# Changes to a minibinder against Pcc1

A single tyrosine stands out on the helical side of the binding site on Pcc1, a transcription factor from Caldisphaera. The starting 92-residue minibinder laid a helix against it and paired a strand with the edge of the target's sheet. All structures, and every verdict on whether a change strengthened, weakened or maintained binding, came from computation rather than measurement.

Target sequence, possibly one domain of the protein: MMEVNFKICSNDKIDPLYKSLLAEVNQSSPKKGKVRVELNDNCINLFISSNTLSGLRAISNSYLNLIYAIINSLSV

Starting binder: MKIKVVSDKELIERVKSLQPPILIILEMGGIKAESEEDKKKIEKILKEQYDELVEKFAKKAEAVALATDDKENLKALFEFKSGNALILILKN

Co-folded model of the target and the binder:
């Protein structure tokens, strides 16, 4: 089992970012691994785990692309 | 806009000079693996993904990568343990 953590902290708009990530975690059922998201104060911890490197890469790439898209939607 | 490497002090001063910034810090790490070999492979994957994100964000935001041994200033901002984080300063 392999796991990575992405930690995202912000001085503003952390709640919209968290809610967007949580919605994806709740809607998705990736066959290659598991995803969990937590919010503590102004920081989000996103945990991605898989039994394979290819699964880990695929899921993490998907969530990083989602994070990029959400952050763009929050900015001017 | 280009990625800049700045000290923690410069980051804090820059954040204080902005009105009102959206500051986002993304740390990619926290690796757990059963072997050192797997851990190194994961580090390579994360490095590749980090570089890709840096390229994407360089078009949209002032992004700052911290490379610093003065972690007290970084901790004061967001209680991070590491100075190896992608830091985004976005216009409100």

Each design was compared with its parent, the best design up to that point. Residues belong to the binder unless marked as the target's.

1. Ile22Gln with Lys60Leu was predicted to leave binding about the same. Ile22, in a loop, had rested against target Lys13. Glutamine kept that contact and hydrogen-bonded to target Ser10 and the backbone of target Asp12. On the interface helix, Lys60 had only grazed target Asn72, whereas leucine packed against target Tyr68 and Asn72. The added contacts brought no clear benefit, and the starting design remained the parent.

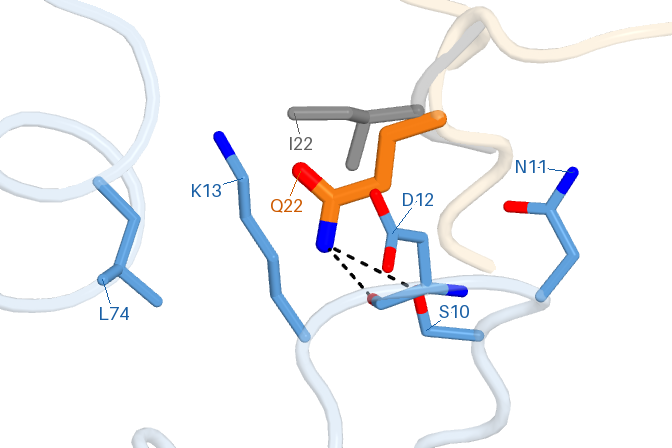
Ile22Gln beside target Ser10, Asn11, Asp12 and Lys13, with the old side chain gray, the new one orange and target residues blue. Throughout, dashed lines are the polar contacts of just the one model drawn; the text follows the consensus of the predictions, so the two can differ.

2. Lys32Ser with Ile45Glu was computed to be strongly unfavorable. Loop residue Lys32 had held target Glu3 through both a backbone hydrogen bond and a salt bridge, and serine kept only the former. On the helix, Ile45 had packed against target Arg57, while glutamate formed a salt bridge with it and touched target Leu53. Met28 and Leu46 lost their respective contacts with target Leu64 and Phe6, so the new charge pair may have been a poor exchange for nonpolar packing.

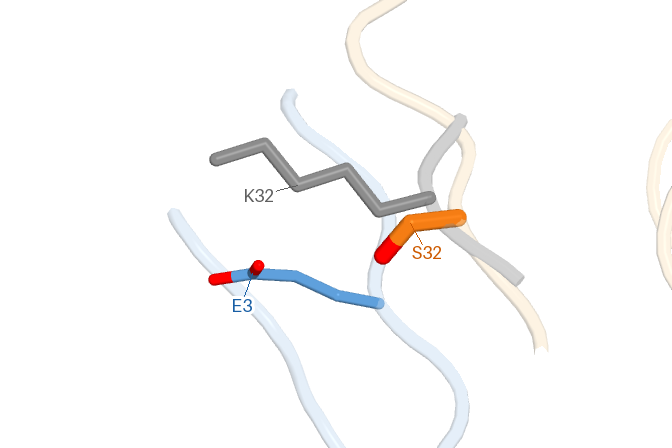
Lys32Ser next to target Glu3.

3. Gly30Glu with Lys32Ser was predicted to impair binding. Gly30 had made little contact from its loop, and glutamate added a backbone hydrogen bond to target Asn5. Serine again gave up the salt bridge to target Glu3, and Met28 left target Leu64. Together the changes made the loop more negative near an acidic target residue, which may have contributed.

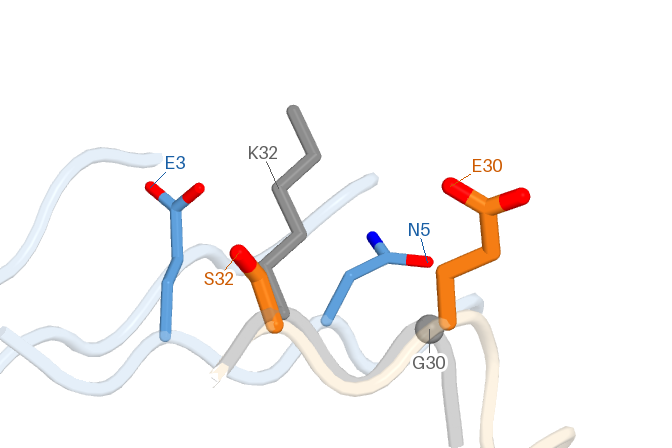
Lys32Ser and Gly30Glu with target Glu3 and Asn5.

4. Ile24Tyr with Gly29Phe was predicted to impair binding severely. In the parent, Ile24 reached from the pairing strand to target Ile71, and Gly29, just past that strand, made a backbone hydrogen bond with target Asn5. The variant could not be placed reliably on the target. One or both aromatic rings may have been too bulky for this edge.

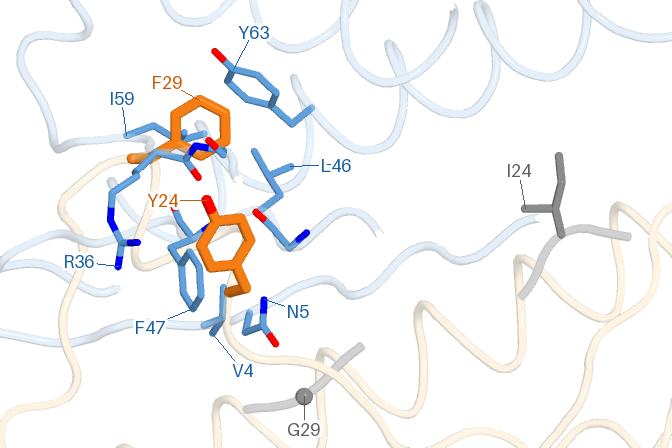
Ile24Tyr and Gly29Phe laid onto the parent's pose, among target residues including Val4, Asn5, Phe47 and Tyr63.

5. Met28Ile with Lys32Ser was computed to be unfavorable. Strand residue Met28 had spanned target Phe6 and Leu64, but the shorter isoleucine reached only the phenylalanine. Serine retained just the backbone bond to target Glu3. All three designs containing Lys32Ser had lost ground, which cast suspicion on it, although it was never tested alone.

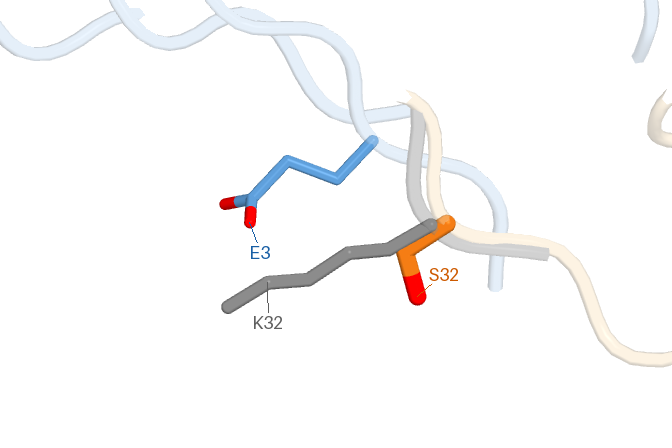
Lys32Ser and target Glu3.

6. Pro21Ala with Phe78Thr was predicted to improve binding. Pro21 had no lasting target contact, whereas alanine hydrogen-bonded through its backbone to target Asn11. Replacing proline frees a backbone NH and relaxes a loop, which may have allowed that bond. On another strand, threonine gave up the contacts of Phe78 with target Cys9, Ser10 and Asn11. The two effects could not be separated, and both changes were carried forward.

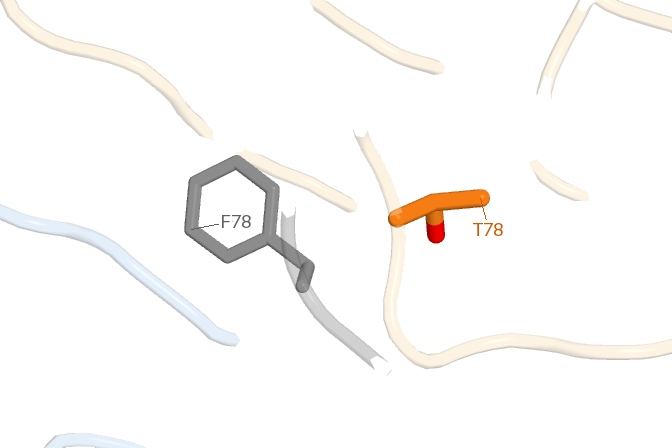
Phe78Thr with the old binder laid onto the new pose and no target residue near enough to draw.

7. Lys32Leu with Ile45Gln was computed to be highly unfavorable. Leucine kept the backbone bond to target Glu3 and lay against it, but could not pair with its charge. Gln45 touched target Leu53 as well as target Arg57. As in design 2, a polar replacement for Ile45 came with lost packing by Met28 and Leu46, suggesting that isoleucine helped seat the helix. Glu48 also lost its salt bridge to target Arg57.

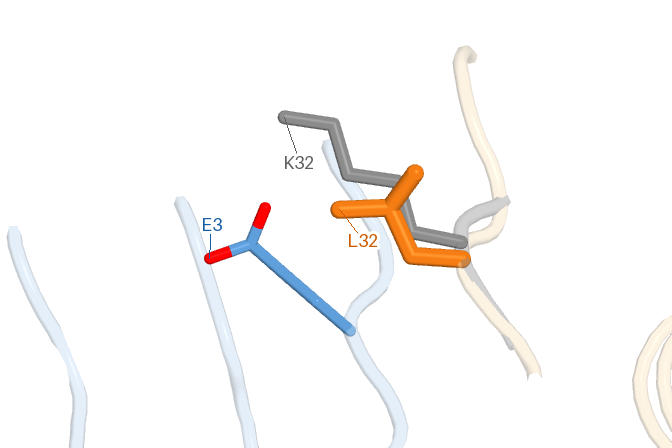
Lys32Leu beside target Glu3.

8. Ile22Pro with Ala63Glu was predicted to improve binding greatly. Proline gave up the contact with target Lys13 and only brushed target Asn11 and Asp12. Strand position 63 had no stable target contact before or after. Elsewhere, Phe80 met target Ser75 and Leu86 met target Ile71. A stiffer loop may have adjusted how the binder sat, but contacts at the changed positions did not explain the gain. This design became the parent.

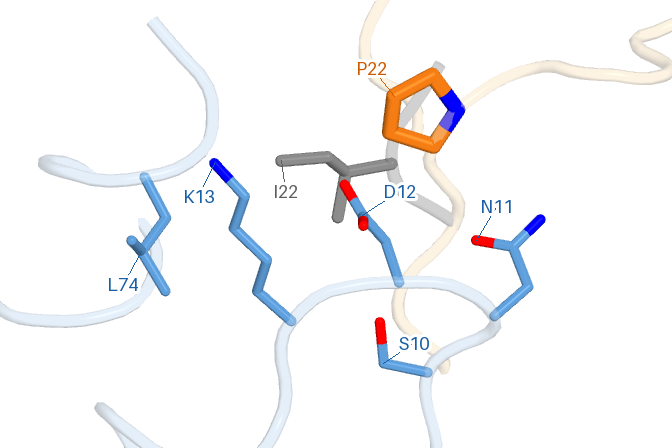
Ile22Pro near target Ser10, Asn11, Asp12 and Lys13.

9. For Ala21Gln with Gln49Val, the computed effect was strongly unfavorable. Position 21 kept its backbone bond to target Asn11. On the helix, Gln49 had hydrogen-bonded to target Ser60 and Asn61 while lying against target Leu64. Valine, short and nonpolar, touched target Arg57 and Asn61 but could make neither bond. Their loss, along with the packing of Met28 on target Leu64 and Leu46 on target Phe6, was a plausible cause.

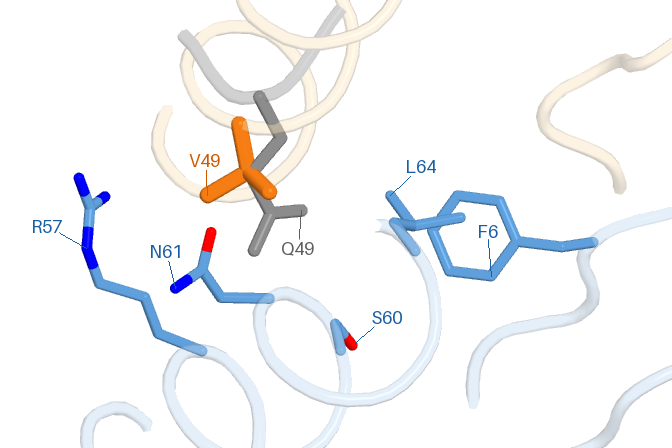
Gln49Val among target Phe6, Arg57, Ser60, Asn61 and Leu64.

10. Leu23Asn with Leu26Asn was predicted to impair binding sharply. The backbone of Leu23 had bonded to target Ser10 and Asn11, and Leu26 had covered target Ile8. No dependable bound arrangement emerged for the variant. Asparagine is polar and a poor strand former, so the pair may have undermined both the packing and the strand itself.

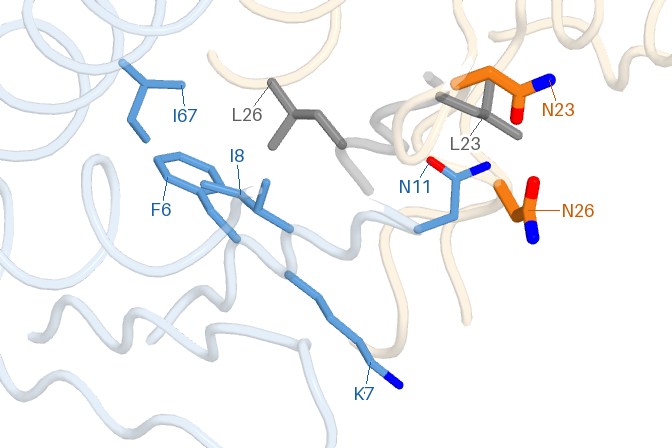
Leu23Asn and Leu26Asn laid onto the parent's pose, with target Phe6, Lys7, Ile8, Asn11 and Ile67.

11. Met28Ile with Leu53Phe was computed to be roughly neutral. Isoleucine again kept target Phe6 and lost target Leu64. On the binder's helix, Leu53 had touched target Tyr68, and phenylalanine reached target Leu64 as well. The larger ring may have covered what isoleucine vacated. Neither change was kept.

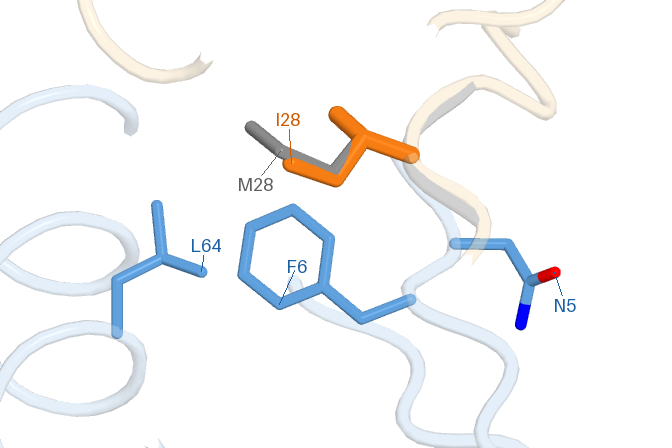
Met28Ile with target Asn5, Phe6 and Leu64.

12. Leu23Val with Leu53Gln was predicted to impair binding greatly. Val23 still bonded to target Ser10 and Asn11 but lost the backbone-to-backbone pairing with the latter. Gln53 left target Tyr68 to touch target Leu64 and hydrogen-bond to target Asn65, while Met28, Glu34 and Leu46 each lost a contact. A frayed strand pairing, a polar group in a hydrophobic patch, or both could have been responsible.

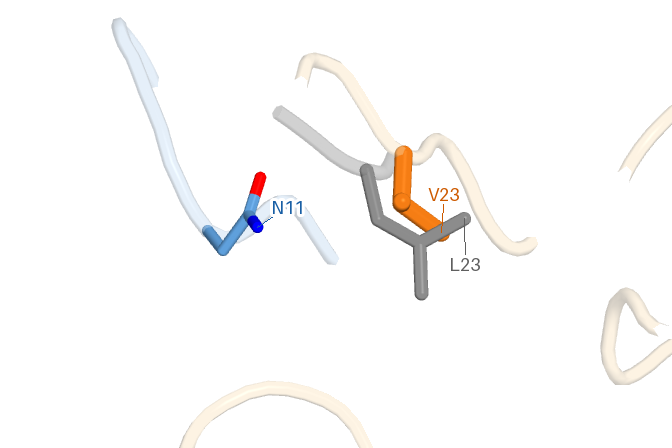
Leu23Val next to target Asn11.

13. Lys32Arg with Ala33Ser was computed to be very unfavorable. Arginine preserved the backbone bond and salt bridge to target Glu3, though not the packing against it. Loop position 33 stayed in only slight contact with the target's N-terminus. Farther away, Gln49 lost its bond to target Asn61, and Phe80 and Asn84 no longer packed against target Ser75. The local contacts did not account for so large a drop.

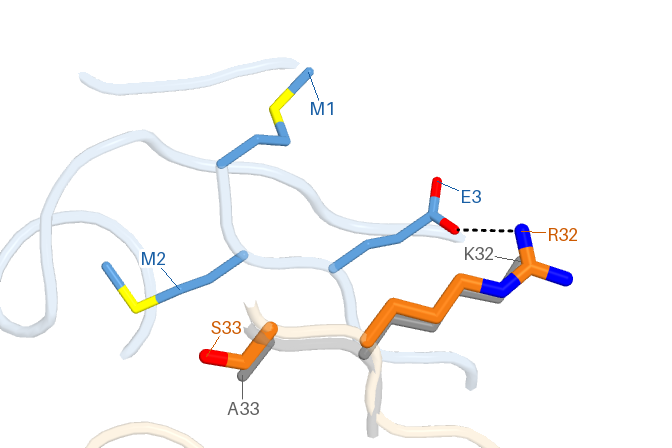
Lys32Arg and Ala33Ser beside target Met1, Met2 and Glu3.

14. Thr78Phe with Ala85Ser was computed to be favorable. Neither strand position held a steady target contact before or after, even with the original phenylalanine restored. Pro22 now settled against target Asp12, and Phe80 reached target Val76. The benefit was probably indirect, perhaps through the binder's own packing. Both changes passed into the new parent.

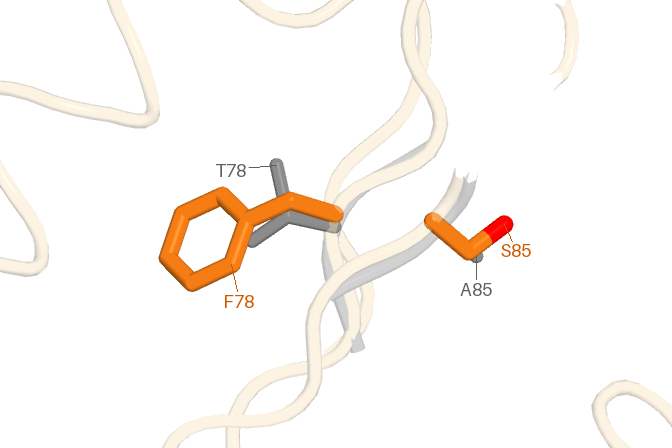
Thr78Phe and Ala85Ser, with no target residue close enough to draw.

15. Ala21Thr with Leu53Trp left predicted binding essentially unchanged. Threonine kept the backbone bond to target Asn11, as alanine and glutamine had. Tryptophan extended the leucine's contact with target Tyr68 across target Leu64, Ile67 and Ile71. The patch apparently had room for a large ring, but the design gained no clear advantage and was not adopted.

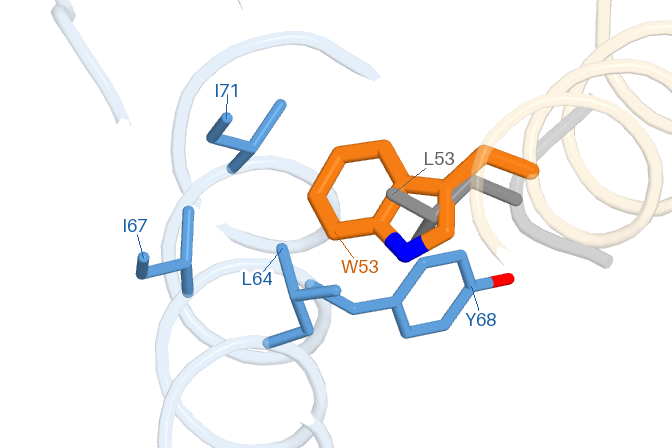
Leu53Trp against target Leu64, Ile67, Tyr68 and Ile71.

16. Gly29Asn with Lys32Arg was predicted to preserve binding. Asn29 kept the backbone bond to target Asn5. Arg32 kept its own to target Glu3 and lay against target Met1 and Glu3 without a salt bridge, while Ile31 gained a backbone bond and packing on the same target strand. This suggested that the drop in design 13 owed more to Ala33Ser or to context than to arginine alone. The parent stayed.

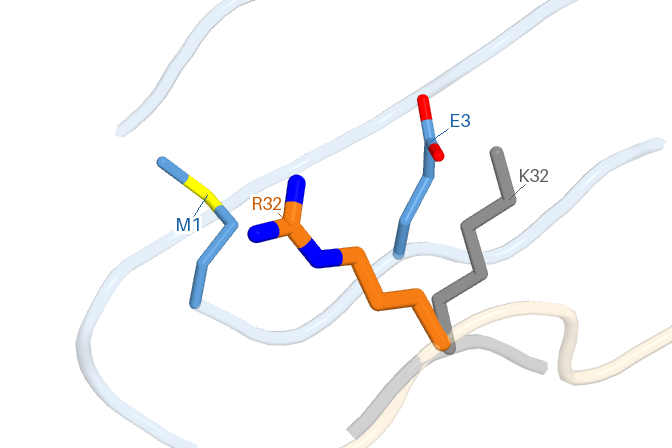
Lys32Arg with target Met1 and Glu3.

17. Gly29Gln with Lys41Trp was computed to be about neutral. Gln29 maintained the backbone bond to target Asn5, and tryptophan on the helix rested on target Leu53 as lysine had. Lys32 lost its salt bridge, while Ile31 again engaged target Glu3 and Val4, possibly in compensation. The salt bridge therefore seemed dispensable in this setting. Neither change was carried forward.

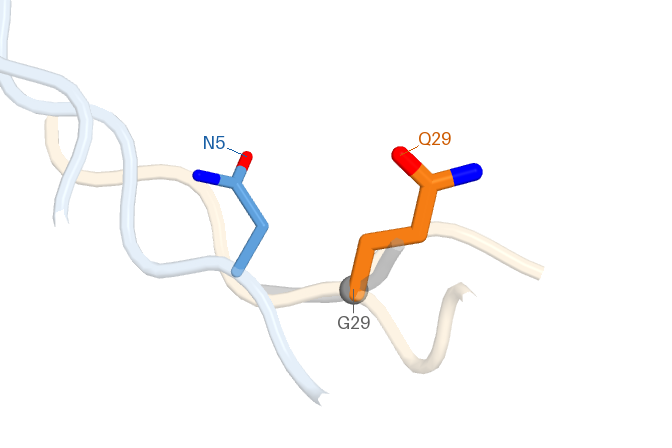
Gly29Gln beside target Asn5.

Design 14 was the best overall and was predicted to bind far better than the start, with a confidently modelled interface. It carried Pro21Ala, Ile22Pro, Ala63Glu and Ala85Ser, position 78 having returned to phenylalanine.

Final binder: MKIKVVSDKELIERVKSLQPAPLIILEMGGIKAESEEDKKKIEKILKEQYDELVEKFAKKAEEVALATDDKENLKALFEFKSGNSLILILKN

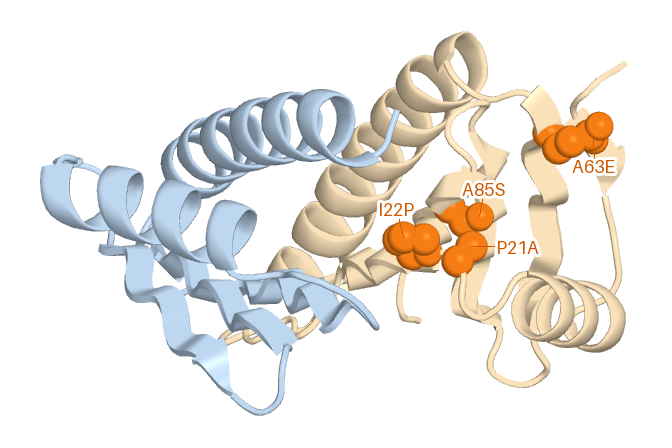
The final complex, with the target pale blue, the binder pale orange and side chains that differ from the start as orange spheres.

The predictions favored a binder that paired its backbone with the target's edge from Glu3 to Asn11, using binder positions 21, 23, 25, 27, 29 and 32. The best design entered this stretch through Ala21 and Pro22. Hydrophobic Ile24, Leu26 and Met28 covered target Ile71, Ile8, Phe6 and Leu64, while Phe80 and Leu86 extended the interface along the target's C-terminal end.

On the helix, the predictions favored nonpolar Ile45 and Leu46, a hydrogen-bonding Gln49 facing target Ser60 and Asn61, and a hydrophobic residue at 53 beside target Tyr68, where leucine, phenylalanine and tryptophan all appeared acceptable. Position 32 fared best with a long, basic side chain, even without a salt bridge, and position 29 accepted glycine, asparagine or glutamine.

Because changes came in pairs, the cautions remained inferences. The predictions disfavored polar residues at 45 or 53, valine at 49, serine or leucine at 32, serine at 33, paired asparagines in the strand, and aromatic rings at 24 and 29 together. Extra contacts alone did not reliably improve predicted binding.